# A nanobody against a D-isomer specific 2-hydroxyacid dehydrogenase domain protein

The starting design is a 122-residue nanobody that sits against its target using all three CDRs and part of the framework. The target is a D-isomer specific 2-hydroxyacid dehydrogenase catalytic domain-containing protein from Pseudomonadota. All structures and outcomes here are computed predictions, with nothing measured at the bench.

Target sequence: MSAKERVVFLDRATFTADDLPIPRFEHNWSEYPDTEAADIVPRLFWATTAITHACPIDAETIGQLHKLTRIVVTGPAKIDVEACAARGIVLQPLATSNGSGQALVSLLEAMVEAASSGAQS

Starting nanobody: EVQLLESGGGLVQPGGSLRLSCAASGFTLSDHGMSWVRQAPGKGPEWVSGIDVDDGEKYYADSVKGRFTISRDNSKNTLYLQMNSLRAEDTAVYYCAKDNEYYNGQRVADYRGQGTLVTVSS

Structure prediction before any mutation:
Amino acid sequence: MSAKERVVFLDRATFTADDLPIPRFEHNWSEYPDTEAADIVPRLFWATTAITHACPIDAETIGQLHKLTRIVVTGPAKIDVEACAARGIVLQPLATSNGSGQALVSLLEAMVEAASSGAQS
Amino acid sequence: EVQLLESGGGLVQPGGSLRLSCAASGFTLSDHGMSWVRQAPGKGPEWVSGIDVDDGEKYYADSVKGRFTISRDNSKNTLYLQMNSLRAEDTAVYYCAKDNEYYNGQRVADYRGQGTLVTVSS
Repeated sequence: MSAKERVVFLDRATFTADDLPIPRFEHNWSEYPDTEAADIVPRLFWATTAITHACPIDAETIGQLHKLTRIVVTGPAKIDVEACAARGIVLQPLATSNGSGQALVSLLEAMVEAASSGAQS
Repeated sequence: EVQLLESGGGLVQPGGSLRLSCAASGFTLSDHGMSWVRQAPGKGPEWVSGIDVDDGEKYYADSVKGRFTISRDNSKNTLYLQMNSLRAEDTAVYYCAKDNEYYNGQRVADYRGQGTLVTVSS
């Protein structure tokens, strides 16, 4: 059975935590050490969740993506907040100054659970 | 073993047509989202078109809408890209790509085969 969530980490090498626990929701997980600007749309096209540290996601990029429902930002990436709001994409920074793999995965699990339990109409 | 083999490229004049094929093996093509991505000389990859699972939604980059049509033949496990009204800017190596169902994400080349070259020249 295909996973319901497709998670893509555009620049995983920037995230120094030793381990990423396996998320407890149904998913496919893809990660890339880094992502050049031209690769952002091809790599995110089927993603439901994007994770980025420094890779920007601008309005033009968002306009080309049809499956994306959430973006988790672990660093200084420039994300077009208005485009996200217009598309209903939840934009969430990872709040800890020392983000751990468990903190990232726990955040993802909470976001997926919130969406499945009541946010959809 | 998952394999993708692109074919059907060639040299064509502006305004011409080509049909690209992507033969898939090692998985059932219709169970996955599939994409065409192209890379012009000296440029990075550019997403061109996608088709969702089964007879799902079809998507096109603005630069190719109305000229290109993505399709698949499940009996042959083959993805197609019909390209009409070709222009010089369509010159590129074209790759098909499977959605990322089971990647640990470290190898970009895992989503594409060797590609097929399309050259549009007047």

Numbering runs sequentially along each chain, without an antibody scheme. The binder's framework residues V37, P45 and W47 cover a target helix carrying D39, V41, P42 and F45. Binder Y59 lies against target F45, W46 and H66, binder S35 hydrogen-bonds to that same W46, and binder D52 pairs with target K67. In CDR3, D99 forms a salt bridge with target R6, and N100 hydrogen-bonds to target S30 and Y32.

Each mutant is built on, and compared with, the incumbent, meaning the best design so far.

## The aromatic patch and the neighboring strand

With D31->I, Y59->Q, Y103->M and G105->A introduced, predicted affinity falls sharply. The mutant cannot be placed reliably, so only the old contacts offer clues. Binder D31, Y103 and G105 make little or no contact, whereas Y59 covers the target's aromatic patch of F45, W46 and H66. Losing that ring is a plausible cause, though no swap is isolated.

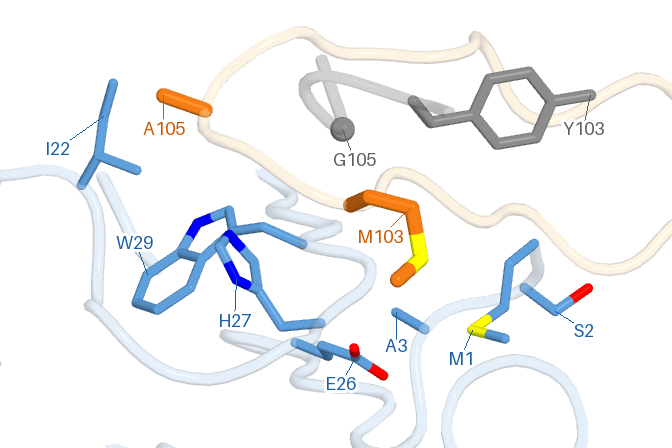
Y103->M and G105->A laid onto the earlier pose, with old side chains gray, new ones orange and target residues, including E26, H27 and W29, blue. Dashes in these pictures mark polar contacts in a single prediction; the text counts only contacts that most of the models share.

The pair E101->D and Q106->R is predicted to reduce affinity compared with the incumbent. Binder E101 rests against target N28, and binder Q106 only grazes target E31. Arginine near a glutamate sounds favorable, but no dependable pose emerges, and the contacts leave the loss unexplained.

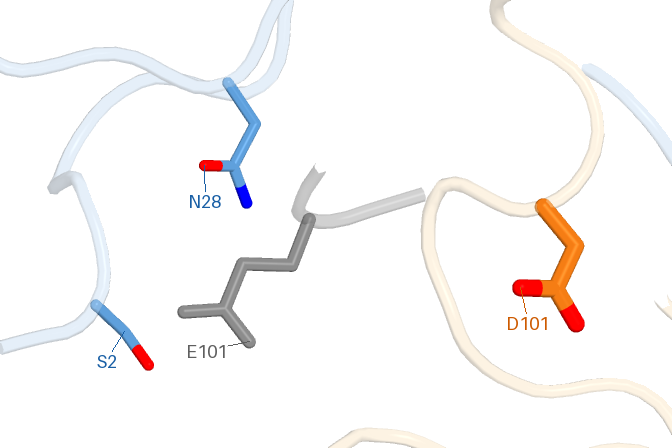
E101->D laid onto the earlier pose, beside target S2 and N28.

Carrying M34->Y, Y59->K, D99->W and V108->L, the binder is predicted to underperform the incumbent badly. It has no reliable pose. Lysine removes the ring facing the aromatic patch, and tryptophan removes the charge that pairs with target R6. Either could be costly, as could disturbing binder V108 where it meets target Y32.

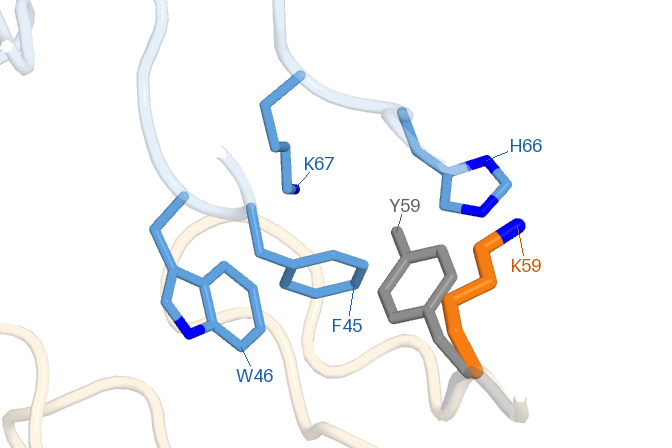
Y59->K laid onto the earlier pose, with target F45, W46, H66 and K67.

The G33->R, G50->R, Y59->V and E101->V mutant's engagement with the target likely fades a great deal. Both binder glycines lie close to target W46, so arginines may crowd it, while valine offers much less surface than binder Y59. Without a trustworthy pose, both ideas remain inferences.

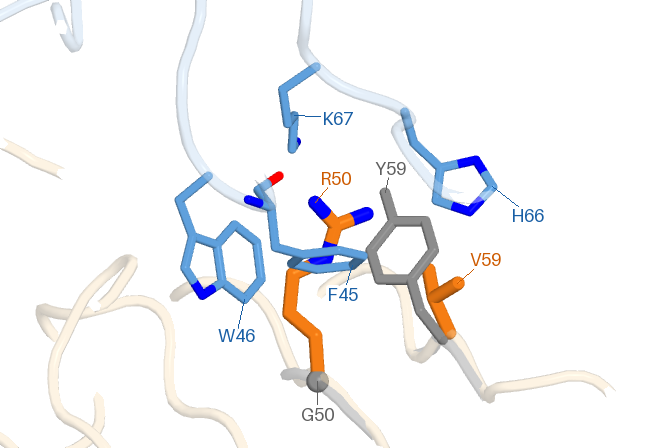
Y59->V and G50->R laid onto the earlier pose, with target F45, W46, H66 and K67.

With G33->I, M34->D, Y59->H and E101->Y in place, computed affinity drops steeply. Again there is no convincing placement. Histidine keeps a ring by the aromatic patch, but a smaller, more polar one. Binder position 34 usually points into the nanobody core, so a charge there may also disturb the fold.

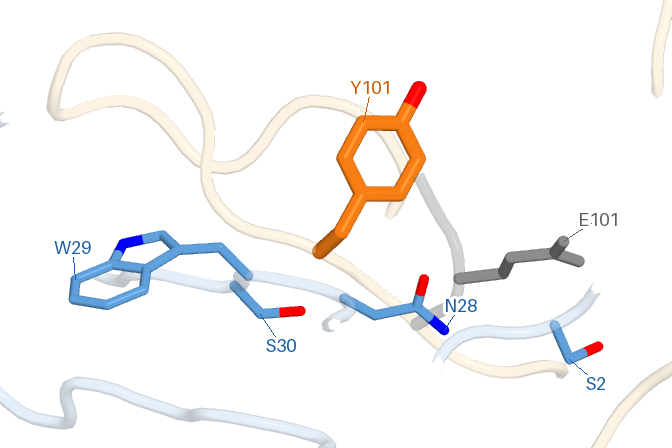
E101->Y laid onto the earlier pose, near target N28, W29 and S30.

## CDR3 along the target's strand

The combination G33->Y, Y103->L, Q106->R and R107->G is predicted to enhance affinity, and it becomes the incumbent. The pose shifts. Binder Y33 now lies against target S2, R6 and W46, and binder L103 meets target E26. Binder R106 forms a salt bridge with target E31, leans on target L20, I22 and W29, and hydrogen-bonds to the target backbone at L20 and P21.

Binder G107, replacing an arginine with no steady contact, bonds backbone to backbone with target W29. Binder N100 gains hydrogen bonds to target R6 and W29, while some packing is lost, including binder W47 against target V41. Glycine's flexibility may help CDR3 settle along the strand, but the credit belongs to the set.

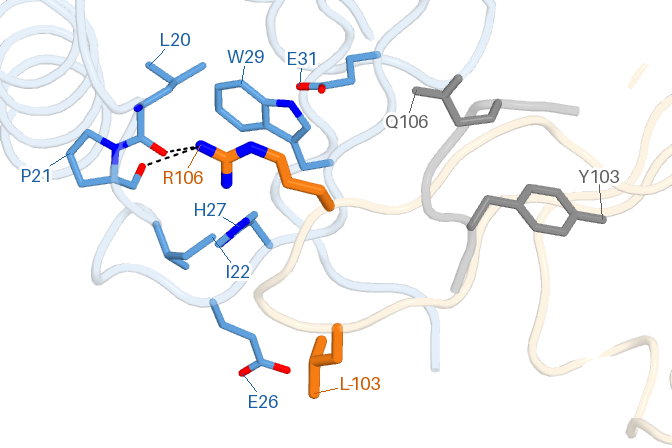
Q106->R and Y103->L, with the old binder laid onto the new pose, near target L20, I22, E26, W29 and E31.

Given I51->W and N100->Q, the binder is expected to fall far short of the incumbent. Binder position 51 only brushes target W46 either way. N100, however, ties the binder to target R6, W29 and S30, and glutamine trades those links for a backbone hydrogen bond to target N28. The bond from binder G107 to target W29 also goes. The longer amide probably fits poorly, although tryptophan could separately strain CDR2.

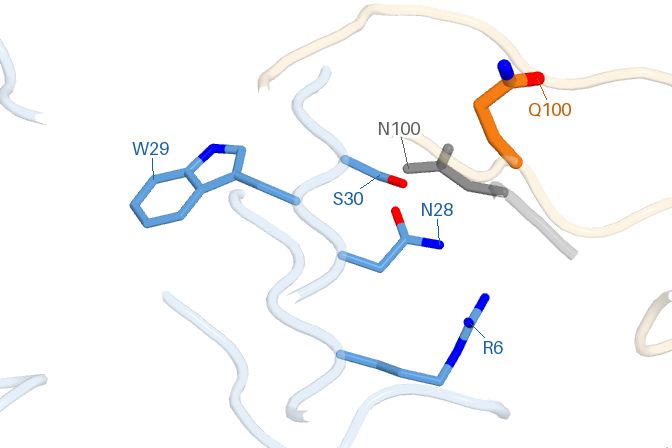
N100->Q with target R6, N28, W29 and S30.

The Y102->T mutant's engagement likely remains steady, and the swap is not kept. Both residues hydrogen-bond to target N28 through their backbone, which suggests the ring contributes little.

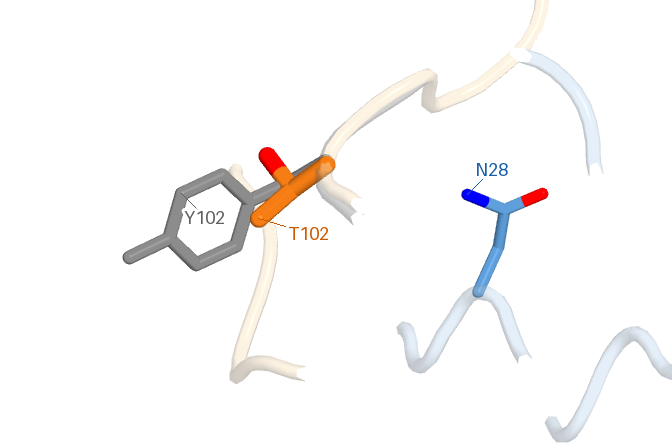
Y102->T beside target N28.

With H32->Q and R106->Y introduced, modelled affinity falls. Binder Y106 spreads over target L20 through P23 and W29, but gives up the salt bridge to target E31. Binder Q32 loses the histidine's faint touch on target M1 and S2, and other CDR3 contacts rearrange. The cause is not isolated, but broader packing evidently does not guarantee a better prediction.

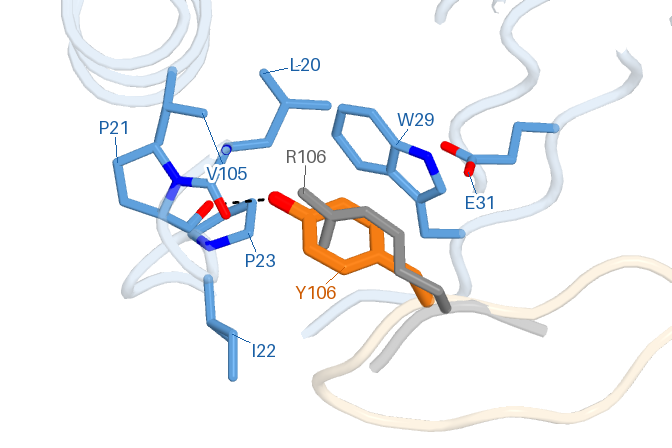
R106->Y among target L20, P21, I22, P23, W29 and E31.

## The target's N-terminus and the base of CDR3

E101->D alone is predicted to enhance affinity over the incumbent, and it is carried forward. The glutamate hardly engages target M1 and N28, whereas aspartate nestles against that methionine and forms a backbone-to-backbone hydrogen bond with it. The charge is unchanged, so the shorter side chain probably allows a closer fit. This swap was part of a losing pair on the starting design, so its value may depend on the shifted pose.

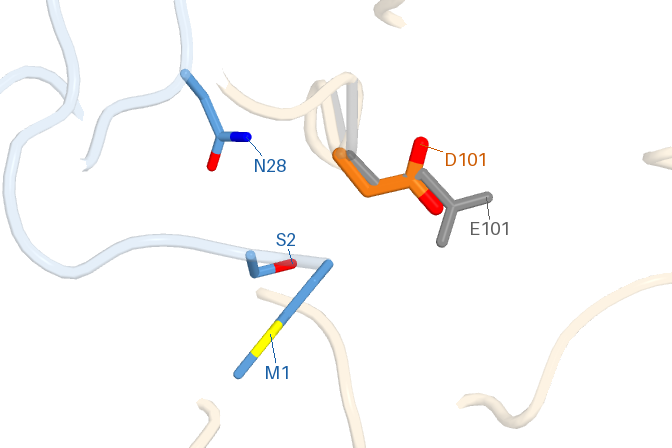
E101->D with target M1, S2 and N28.

With A109->G and D110->M, the binder is predicted to outperform the incumbent, and both swaps stay. Direct contacts are light: binder G109 skims target S30 and Y32, and binder M110 skims target Y32 and P42. Binder D99 regains packing against target W46, while hydrogen bonds to target S2 are lost. Methionine may suit the tyrosine and proline better than a carboxylate does, but the contacts do not clearly explain the gain.

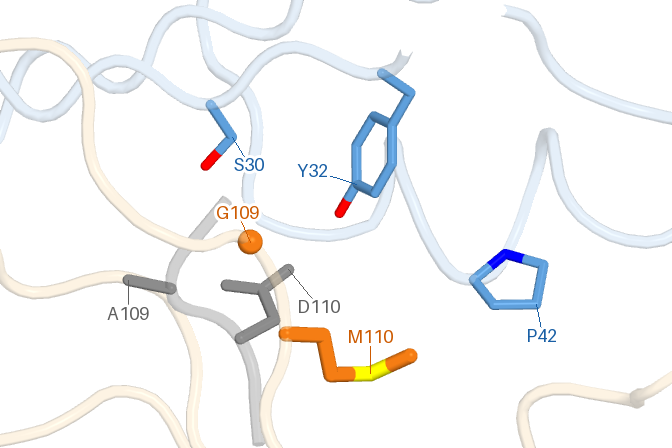
D110->M and A109->G near target S30, Y32 and P42.

The Y102->E mutant's hold on the target likely stays about the same, so the incumbent keeps its tyrosine. As with threonine, the backbone hydrogen bond to target N28 survives, here despite an added charge.

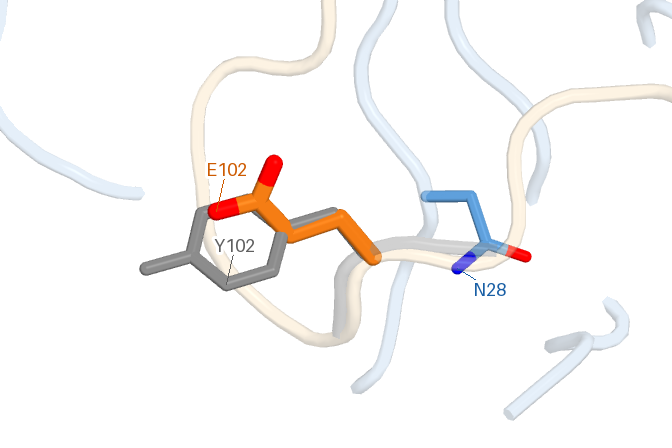
Y102->E beside target N28.

## The CDR3 tip and the flanking loops

With D52->K, Y102->T, N104->D and R106->F introduced, predicted affinity plunges. No reliable pose remains. Lysine puts a positive charge by target K67, and phenylalanine cannot pair with target E31. Binder N104 holds target H27 through packing and hydrogen bonds, and aspartate lacks its side-chain donor. Y102->T was neutral earlier, so suspicion falls on the other three.

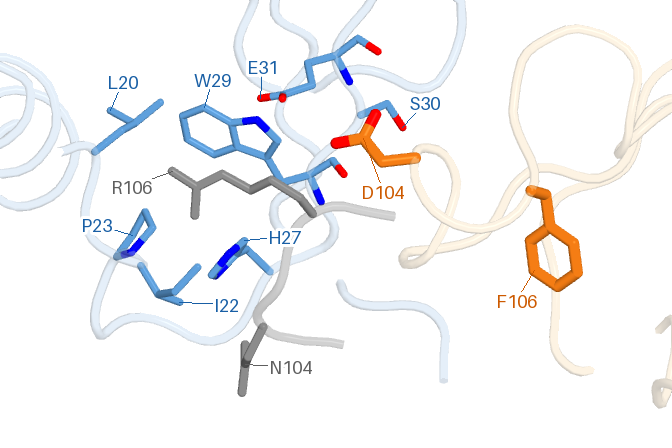
R106->F and N104->D laid onto the earlier pose, near target I22, H27, W29 and E31.

Together, D99->M and N104->W are predicted to reduce affinity greatly. Methionine loses the salt bridge to target R6 and the packing against target W46, and neighboring binder N100 loses its bonds to target R6 and W29. Binder W104 keeps the backbone pairing with target H27 and covers target R24 through H27. The disrupted polar network seems the likelier cause, though the tryptophan cannot be cleared.

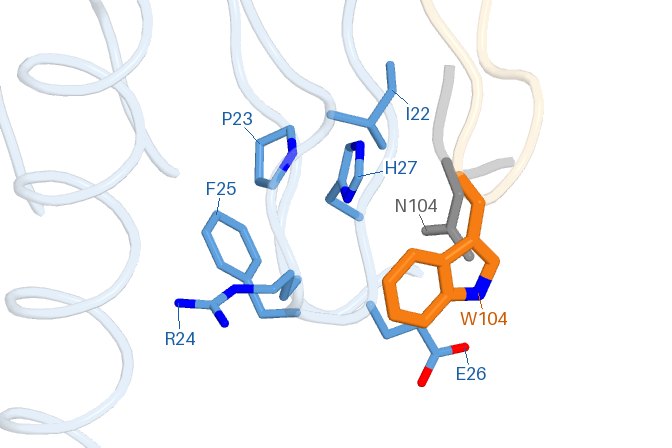
N104->W with target R24, F25, E26 and H27.

Bearing Y59->L and Y102->W, the binder is expected to trail the incumbent by a wide margin. Leucine still meets target F45 and W46 but no longer reaches H66. Binder W102 keeps the backbone bond to target N28, yet binder D101 lets go of target M1, and binder D31 of target S2. Thinner coverage of the aromatic patch, too much bulk at binder position 102, or both could be responsible.

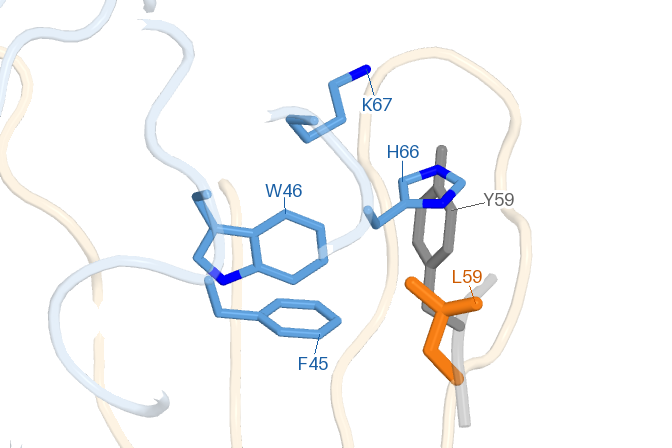
Y59->L with target F45, W46, H66 and K67.

The N100->G and N104->R mutant's engagement likely weakens severely. It cannot be positioned with confidence. Glycine removes the binder amide beside target W29 and S30, while arginine puts a long, charged side chain where a compact one fits against target H27. Either change might loosen CDR3 from the strand.

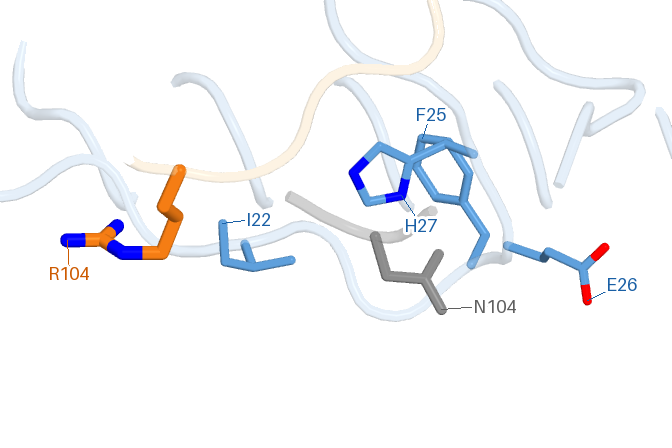
N104->R laid onto the earlier pose, near target I22, F25, E26 and H27.

With H32->S and R106->V introduced, predicted affinity rises, and this mutant becomes the incumbent. Binder S32, like the histidine, only grazes target S2. Valine keeps the packing against target W29 and E31 but gives up the salt bridge and the contacts with target L20 through I22, so those appear dispensable.

At target H27, binder G105 gains a backbone hydrogen bond and binder N104 loses a side-chain one. The losing R106->Y mutant shows that same exchange, so it cannot explain the gain by itself. Compact, strand-favoring valine may fit better than arginine or tyrosine, but the partner swap at binder position 32 differs too.

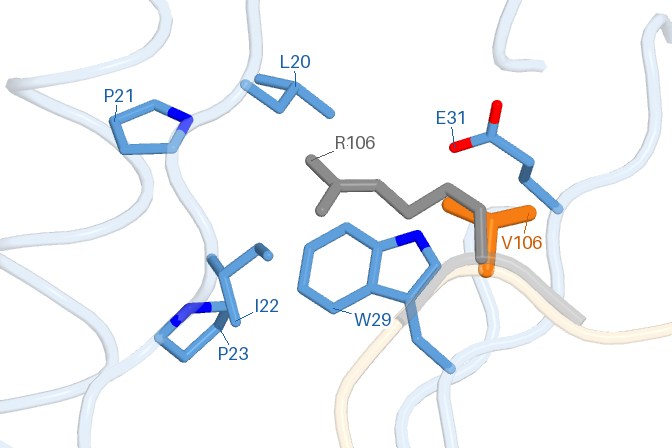
R106->V with target L20, I22, W29 and E31.

## What this target wants from a binder

The overall best design carries H32->S, G33->Y, E101->D, Y103->L, Q106->V (by way of arginine), R107->G, A109->G and D110->M. It is predicted to bind far better than the start, with a confidently modelled interface.

Final nanobody: EVQLLESGGGLVQPGGSLRLSCAASGFTLSDSYMSWVRQAPGKGPEWVSGIDVDDGEKYYADSVKGRFTISRDNSKNTLYLQMNSLRAEDTAVYYCAKDNDYLNGVGVGMYRGQGTLVTVSS

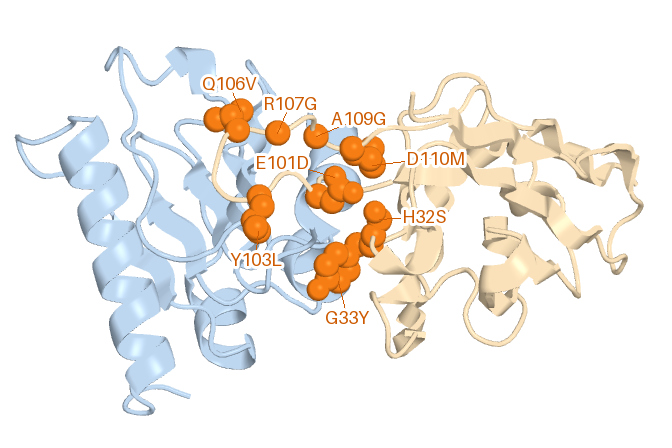
The whole final complex, with the target pale blue, the binder pale orange and side chains that differ from the start as orange spheres.

The predictions favor aromatic cover for the target's helix and aromatic patch. Binder W47 lies on target V41, P42 and F45, binder Y59 on target F45, W46 and H66, and binder Y33 on target S2, R6 and W46. They also favor keeping acids at binder positions 52 and 99, opposite target K67 and R6.

Along target H27 to S30, they favor a CDR3 that hydrogen-bonds largely through its backbone, with asparagines at binder positions 100 and 104 and glycine at 107. The preferred binder has a short acid at 101 by target M1, and aliphatic side chains at 103, 106 and 110, by target E26, W29 and P42 respectively. Binder position 102 accepts tyrosine, threonine or glutamate.

The main things to avoid are replacing binder Y59, D99, N100 or N104, and assuming that a larger side chain will help because it touches more. Every mutant altering one of those four is predicted to bind far worse, though each carries other swaps too. Only E101->D shows a predicted gain in isolation, so the other favored swaps are best kept in the combinations in which they appeared.